# Mutating a minibinder against phosphoribosylglycinamide formyltransferase

The target was phosphoribosylglycinamide formyltransferase, an enzyme of purine biosynthesis.

Target sequence: MNKKVYKIAIFASGSGTNAENMIRYFKGHDFIEVAVVVSNNPDAYALKRAEKENVPAVVMDKSFRNSEERVMELMRQFDIHFIVLAGYLLLIPQWLTRQFEKRIVNIHPALLPHFGGKGMYGDHVHEAVIKSGEKKSGITIHYVNEKYDQGDIIFQAECPVLSDDTPQSLAKRIHELEYRHFPPIVEKIILE

Starting minibinder, 64 residues: MILEYKGFELEFDKDNKVKLFGLIYKLNDDGTFDAYEEGSKETKTITYEQFLNVLEDYIEALKR

Co-folded model of the target and the binder:
Amino acid sequence: MNKKVYKIAIFASGSGTNAENMIRYFKGHDFIEVAVVVSNNPDAYALKRAEKENVPAVVMDKSFRNSEERVMELMRQFDIHFIVLAGYLLLIPQWLTRQFEKRIVNIHPALLPHFGGKGMYGDHVHEAVIKSGEKKSGITIHYVNEKYDQGDIIFQAECPVLSDDTPQSLAKRIHELEYRHFPPIVEKIILE
Amino acid sequence: MILEYKGFELEFDKDNKVKLFGLIYKLNDDGTFDAYEEGSKETKTITYEQFLNVLEDYIEALKR
Repeated sequence: MNKKVYKIAIFASGSGTNAENMIRYFKGHDFIEVAVVVSNNPDAYALKRAEKENVPAVVMDKSFRNSEERVMELMRQFDIHFIVLAGYLLLIPQWLTRQFEKRIVNIHPALLPHFGGKGMYGDHVHEAVIKSGEKKSGITIHYVNEKYDQGDIIFQAECPVLSDDTPQSLAKRIHELEYRHFPPIVEKIILE
Repeated sequence: MILEYKGFELEFDKDNKVKLFGLIYKLNDDGTFDAYEEGSKETKTITYEQFLNVLEDYIEALKR
């Protein structure tokens, strides 16, 4: 009897530290496998991180990601059950969210609904939080629907914002929350 | 320096660097760019056209 292995595609646009952490978390897992890392950006370090971990890495340029046929073929080729957005900054087309209803999740480095929306990615989030005078920040893991930051919230974790924080020191603290929580939450969702 | 592309103005810092998708792109004297992650020893040299393709995606991301 063959065991069922759920395949994950990780989408990333840049550094890919969450992608790397996720790959390492699921290495040797009995029921979940990171099957592919996908990026719109051929320069994304996420692709190099995937290759170093022996995970297939794919570049989806604009013509590719806008083709339902080509994207769905990629999903089928890797038998993808679940999509994880880990620093992927482009909108997910409606035909993909419909095909993967409740099977696409994102992580955002703030306590949504605060500090979400247009322009709120990477260090820009942390800059805005510090300028606002907020005493708390955190992460939000949420489902993705047709409006990127507006899907149902799955999980939030908080951390303090210290009076002497820079965007970089806050980012480091947020990364620790991401590494601790994102893979186990994804595992729980898939195996529910 | 300010690069205008499709109505978007991209401002480089004093060292001719910009950050797109969390990666650093440094403009070289010959018009190419070195792409790298901050703190990494590894760089990738890309053409101006390749840089514009990344910039187009960045502009798209700002619209979401």

The site on the target included a loop at Ser13 to Ser15, a largely polar stretch from Asn40 to Tyr45, and a hydrophobic run from Leu89 to Leu91, near Tyr121. Target helices added positive charges at Lys48, Arg49, Lys62 and Arg65.

Nothing was measured in a laboratory: every structure and every effect came from computational prediction. Each mutant was made from and compared with the parent, the best design up to that point. Mutated residues always belong to the binder.

## Mutant 1

The first mutant had aspartate in place of Tyr5, Gly7 and Asn53, and tyrosine in place of Phe21. Only Phe21, in a loop, had made steady contact, resting against target Ser13 and Leu89.

Predicted binding was greatly reduced, and the binder could not be placed reliably. The added hydroxyl may have suited that partly hydrophobic spot poorly, or the aspartates may have disturbed the fold.

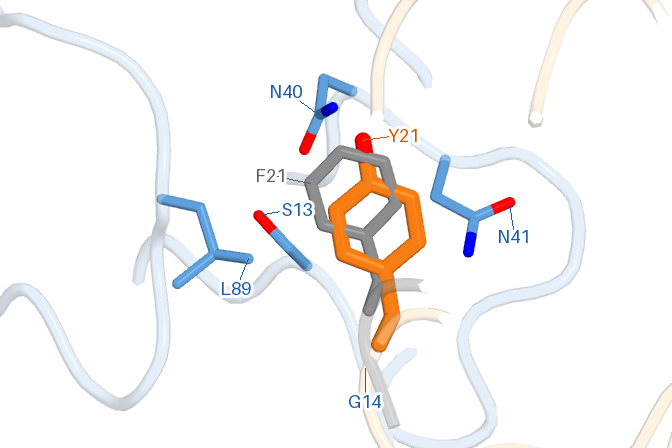
Tyrosine (orange) in place of Phe21 (gray), with target residues including Ser13 and Leu89 in blue. These views use one predicted model apiece and draw its polar contacts as dashes; only those that persist from model to model count as bonds in the text.

## Mutant 2

Aspartate went in place of Phe21, and tryptophan in place of Tyr25, a strand residue hydrogen-bonded to target Asn41 and Asp43.

This pair ranked far worse, with no dependable binding arrangement. A charge beside target Leu89 was plausibly costly, as was exchanging the tyrosine for a larger ring with no hydroxyl.

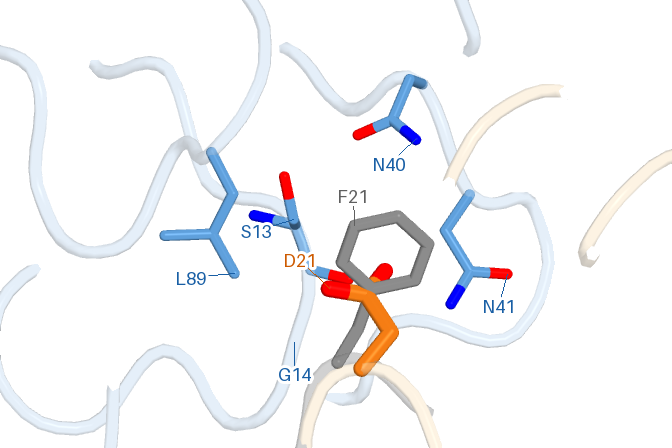
Aspartate in place of Phe21, overlaid on the parent's pose near target Ser13 and Leu89.

## Mutant 3

The mutations were leucine in place of Ala61 and asparagine in place of Arg64. Helical Ala61 had touched target Leu89. The terminal arginine had hydrogen-bonded to that leucine's backbone, lain against target Leu91 and Tyr148, and formed a salt bridge with target Asp149.

Computed binding went down. Asn64 kept only target Leu91, while Leu61 reached target Leu89 and Tyr121, and binder Tyr58 lost its packing against the latter. Lost reach at 64 or crowding at 61 could have been responsible.

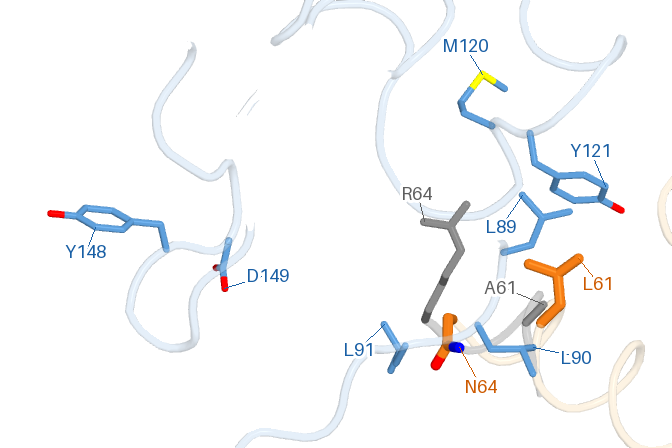
Asparagine in place of Arg64 and leucine in place of Ala61, near target Leu89, Leu91, Tyr121 and Asp149.

## Mutant 4

The helix received aspartate in place of Glu56, which had grazed target Lys62, and glutamate in place of Lys63, which had no lasting contact.

The mutant ranked better and became the parent. Asp56 had no steady partner and Glu63 only brushed target Lys118, but binder Glu60 gained a salt bridge to target Lys62, and binder Ile46 met target Asp43. A more negative helix may have suited the nearby positive charges.

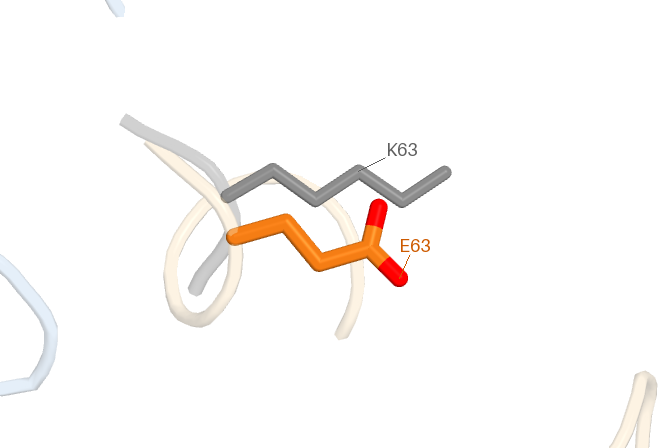
Glutamate in place of Lys63, with no target residue close enough to draw.

## Mutant 5

Leucine was put in place of Tyr58, and serine in place of Ala61. In the helix, Tyr58 had packed against and hydrogen-bonded to target Tyr121, while Ala61 had met target Leu89.

Computed binding went down sharply. Both new residues kept those neighbours, but the hydrogen bond vanished, and binder Tyr25 and Ala35 lost hold of target Asp43. The missing bond, or a polar serine against leucine, may have shifted the binder.

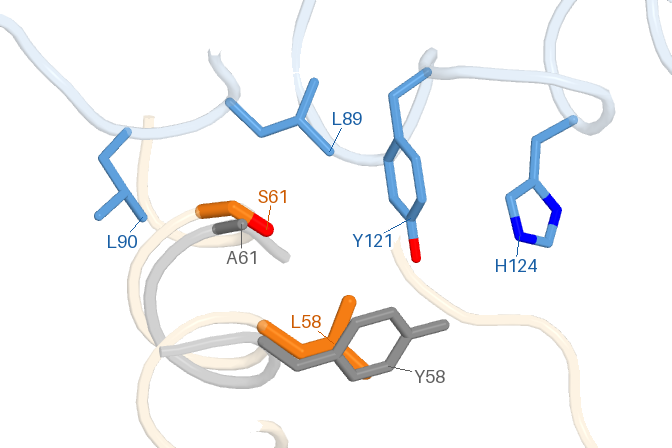
Serine in place of Ala61 and leucine in place of Tyr58, beside target Leu89 and Tyr121.

## Mutant 6

This mutant carried tyrosine in place of Thr43, a loop residue without steady contact, and valine in place of Ile46, a strand residue lying against target Asp43.

Predicted binding was improved, and both mutations were carried forward. Binder Tyr43 made no steady contact, Val46 only skimmed target Asp43, and binder Tyr25 lost its hydrogen bond to target Asn41. These contacts did not explain the gain.

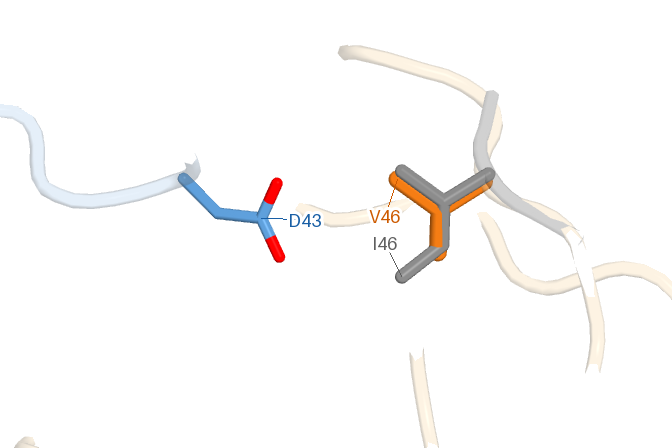
Valine in place of Ile46, next to target Asp43.

## Mutant 7

Methionine went in place of Phe21, leucine in place of Val54, aspartate in place of Glu60 and valine in place of Leu62. On the target, Phe21 had touched Ser13 and Leu89, Val54 had met Asn41, and Leu62 had met Tyr121. Glu60 had bridged target Lys62 and Arg65 while resting on Leu90.

The combination ranked far worse. Positions 54 and 62 kept their partners, but Met21 lost target Ser13, Asp60 retained only target Lys62, and binder Tyr25 released target Asp43. Aspartate was probably too short to span both charges, though its share of the loss was unknown.

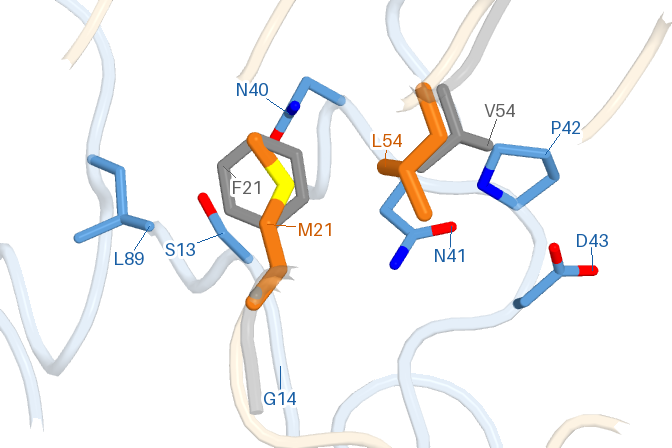
Methionine in place of Phe21 and leucine in place of Val54, near target Ser13, Asn41 and Leu89.

## Mutant 8

Here tyrosine stood in place of Phe21, tryptophan in place of Glu37, threonine in place of Val54 and arginine in place of Tyr58. From its loop, Glu37 had engaged the target through a hydrogen bond to Ser15, packing against Tyr45 and a salt bridge with Arg49. The others had touched target Ser13, Leu89, Asn41 and Tyr121.

These mutations were predicted to impair binding severely, and no convincing complex emerged. Disturbing several parts of the interface at once probably left too little to position the binder.

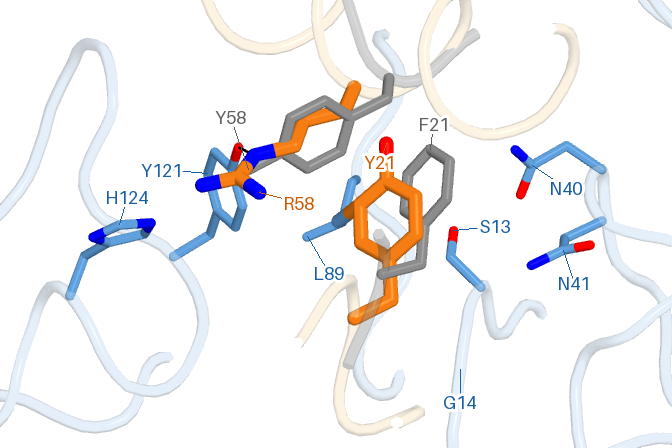
Tyrosine in place of Phe21 and arginine in place of Tyr58, near target Ser13, Leu89 and Tyr121.

## Mutant 9

The binder received phenylalanine in place of Tyr36, tyrosine in place of Glu37, glutamine in place of Glu60 and tryptophan in place of Ala61. Tyr36 had grazed target Tyr45, the glutamates had paired with target Arg49, Lys62 and Arg65, and Ala61 had touched target Leu89.

Predicted binding was much reduced, leaving the binder's position uncertain. Removing two acids and forcing a large ring into an alanine's space were both plausible causes.

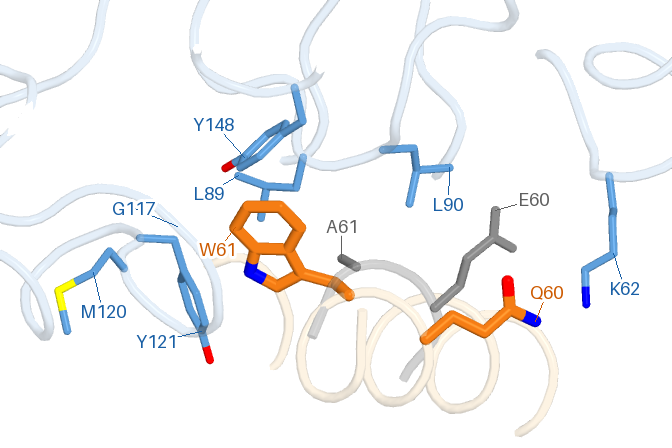
Tryptophan in place of Ala61 and glutamine in place of Glu60, near target Lys62, Leu89 and Tyr121.

## Mutant 10

Isoleucine went in place of Phe21, the neighbour of target Ser13 and Leu89, and methionine in place of Glu60, the partner of target Lys62 and Arg65.

Computed binding went down steeply, and no reliable placement was found. Methionine cannot form salt bridges, and branched isoleucine may have been a poor substitute for a flat ring.

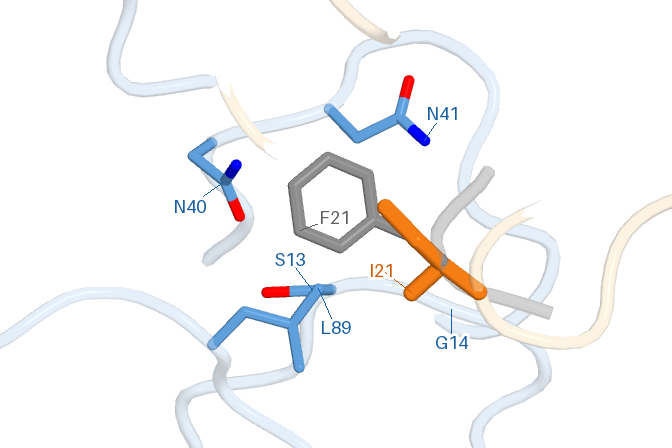
Isoleucine in place of Phe21, beside target Ser13, Gly14 and Leu89.

## Mutant 11

This mutant had aspartate in place of Glu37 and tyrosine in place of Lys44. Glu37 had contacted target Ser15, Tyr45 and Arg49. Lys44, on a strand, had made a salt bridge with target Asp43 and a hydrogen bond to the backbone of target Pro42.

It ranked far worse. Asp37 kept all three partners, whereas Tyr44 merely leaned on target Asp43 and Lys48. Losing the lysine's polar bonds probably hurt, and the shorter acid may have pulled its loop out of position.

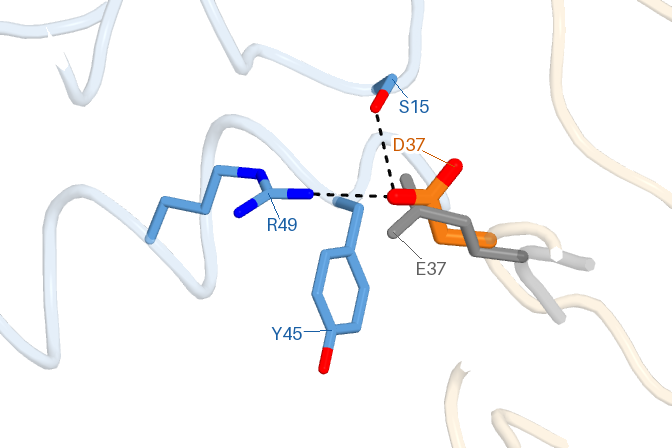
Aspartate in place of Glu37, with target Ser15, Tyr45 and Arg49.

## Mutant 12

Valine was put in place of Tyr36, a strand residue just touching target Tyr45, and serine in place of Val54, which had sat against target Asn41.

The pair was predicted to impair binding greatly. Val36 had no steady contact, although Ser54 hydrogen-bonded to target Asn41 and Asp43. Those bonds may not have repaid the cost of stripping water from a hydroxyl, or the smaller side chains may have loosened the binder's own packing.

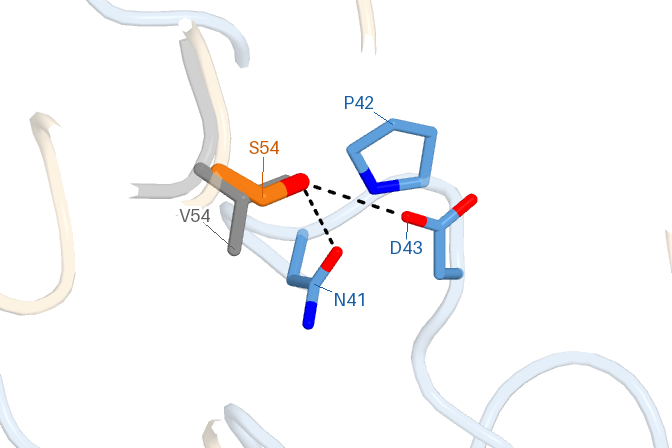
Serine in place of Val54, beside target Asn41, Pro42 and Asp43.

## Mutant 13

Valine in place of Glu37 was combined with tyrosine in place of Lys44. The old residues had formed salt bridges with target Arg49 and Asp43, respectively.

Predicted binding was reduced. Val37 lay against target Ser15 and Tyr45, and Tyr44 against target Asp43 and Lys48, but both bridges were gone. The drop was smaller than in mutant 11, which shared Tyr44, suggesting that fit at position 37 mattered and charge alone was not enough.

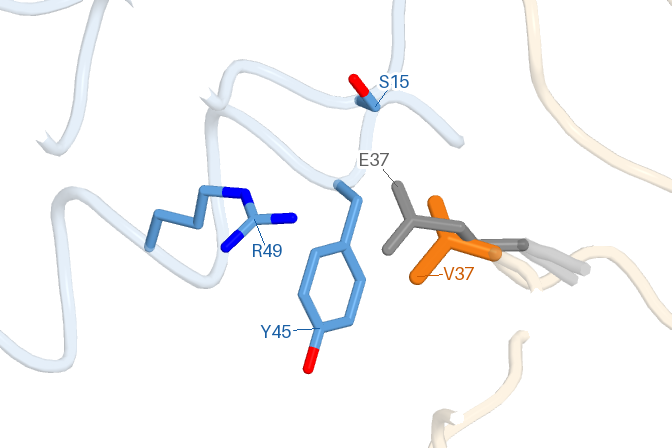
Valine in place of Glu37, with target Ser15, Tyr45 and Arg49.

## Mutant 14

Phenylalanine went in place of Glu42, and leucine in place of Ala61. The loop glutamate had made a backbone hydrogen bond to target Tyr45 and a salt bridge with target Lys48, while Ala61 had touched target Leu89.

The mutant ranked worse. Phe42 found no steady partner, though binder Tyr43 now met target Asp43, Tyr45 and Lys48. Leu61 again reached target Tyr121. The loop had apparently rearranged, and either its lost bonds or the bulk at 61 could have explained the decline.

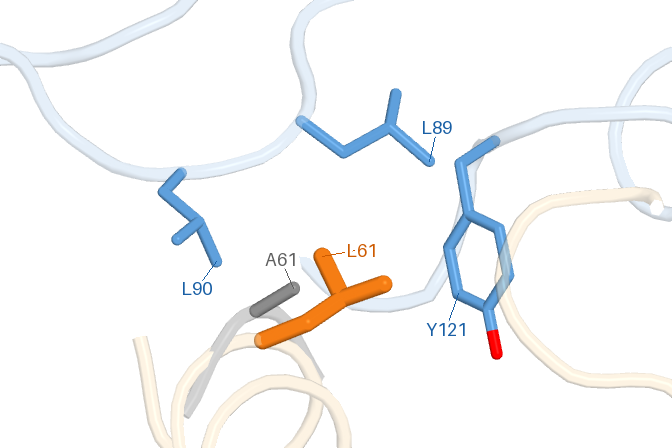
Leucine in place of Ala61, near target Leu89, Leu90 and Tyr121.

## Mutant 15

The mutations were leucine in place of Glu60 and histidine in place of Arg64. Glu60 had contacted target Lys62, Arg65 and Leu90, while in this parent Arg64 had touched only target Leu91.

Computed binding went down. His64 preserved that contact, but Leu60 scarcely reached target Arg65 and Leu90. A salt bridge that binder Asp56 had by now formed with target Lys62 also disappeared. Lost charge pairing was the likeliest cause.

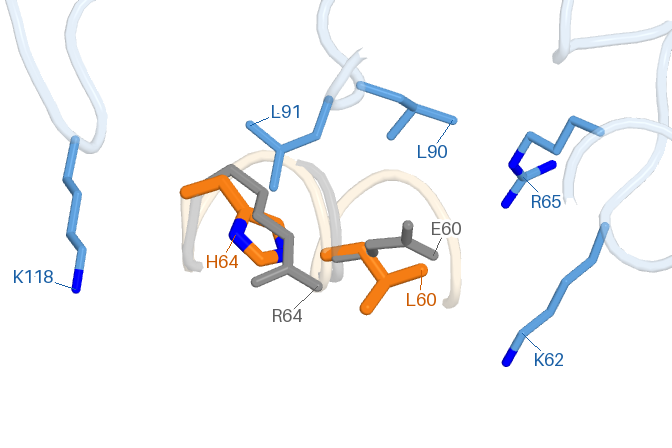
Histidine in place of Arg64 and leucine in place of Glu60, near target Lys62, Arg65, Leu90 and Leu91.

## Mutant 16

Phenylalanine stood in place of Tyr25, and aspartate in place of Ser40. Each old residue had packed against and hydrogen-bonded to one partner, Tyr25 to target Asp43 and Ser40, in a loop, to target Tyr45.

A large reduction in predicted binding followed. Asp40 kept the serine's contacts, but Phe25 hardly touched target Asp43. This pointed to the missing hydroxyl, although binder Glu42 and Asp56 also lost bonds and the new charge may have contributed.

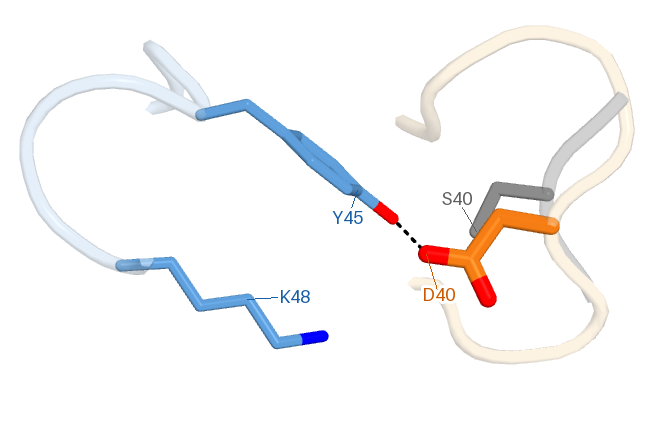
Aspartate in place of Ser40, beside target Tyr45 and Lys48.

## Mutant 17

The binder received tyrosine in place of Leu23, a strand residue resting on target Asp43, and isoleucine in place of Arg64, which had touched target Leu91.

It ranked far worse and had no trustworthy modelled position. The ring may have been too large for position 23, but an effect of the lost arginine could not be excluded.

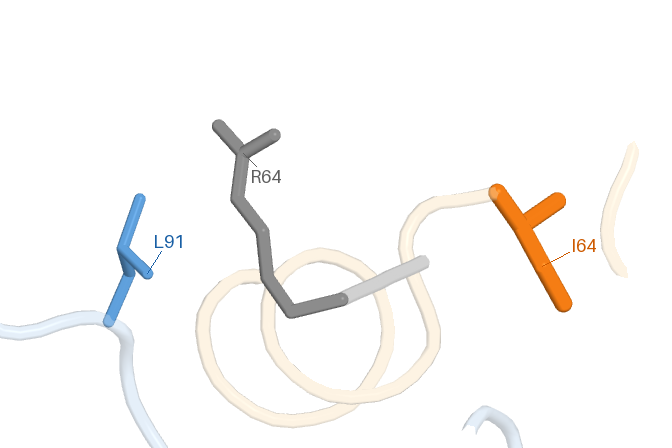
Isoleucine in place of Arg64, overlaid on the parent's pose beside target Leu91.

## Mutant 18

The strands received lysine in place of Glu4, tyrosine in place of Phe8, alanine in place of Val18 and isoleucine in place of Leu23. Only Leu23 had made steady contact, with target Asp43.

Computed binding went up, and this mutant became the parent. Ile23 settled against target Gly14 and Ala44, while the other three still lacked steady contacts. Branching nearer the backbone may have fitted those small residues better, though no mutant isolated that change.

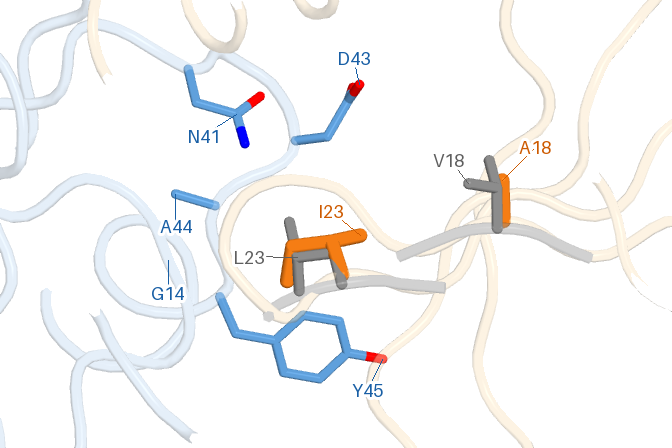
Isoleucine in place of Leu23 and alanine in place of Val18, with target Gly14, Asp43 and Ala44.

## What this target wants from a binder

Mutant 18 was the best overall and ranked far better than the start, with a confidently predicted interface. It combined its own mutations with those of mutants 4 and 6.

Final sequence: MILKYKGYELEFDKDNKAKLFGIIYKLNDDGTFDAYEEGSKEYKTVTYEQFLNVLDDYIEALER

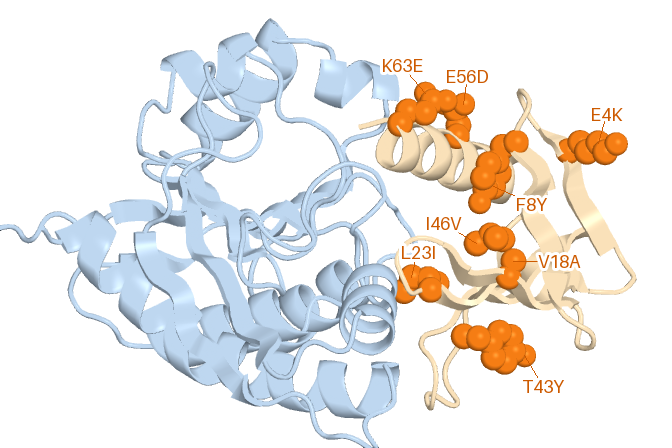
The final complex, with the target pale blue, the binder pale orange and side chains that differ from the start as orange spheres.

Every mutant carried several mutations, so preferences at single positions remained inferences. Broadly, the predictions favored complementary charges with enough reach. Binder Asp56, Asp57 and Glu60 faced target Lys62 and Arg65, binder Glu37 and Glu42 paired with target Arg49 and Lys48, and binder Lys44 and the Tyr25 hydroxyl held target Asp43.

For packing, they favored phenylalanine at 21 against target Ser13 and Leu89, isoleucine at 23 over target Gly14 and Ala44, and valine at 54 against target Asn41. A small alanine at 61 and a long arginine at 64 suited the target's leucine loop.

The predictions argued against combinations that replaced Phe21, enlarged Ala61, put a ring at 23, shortened or neutralized Glu37 or Glu60, or removed the polar groups at 25 and 44. Gains came with those residues intact, from changes at the margins and modest reshaping of aliphatic side chains.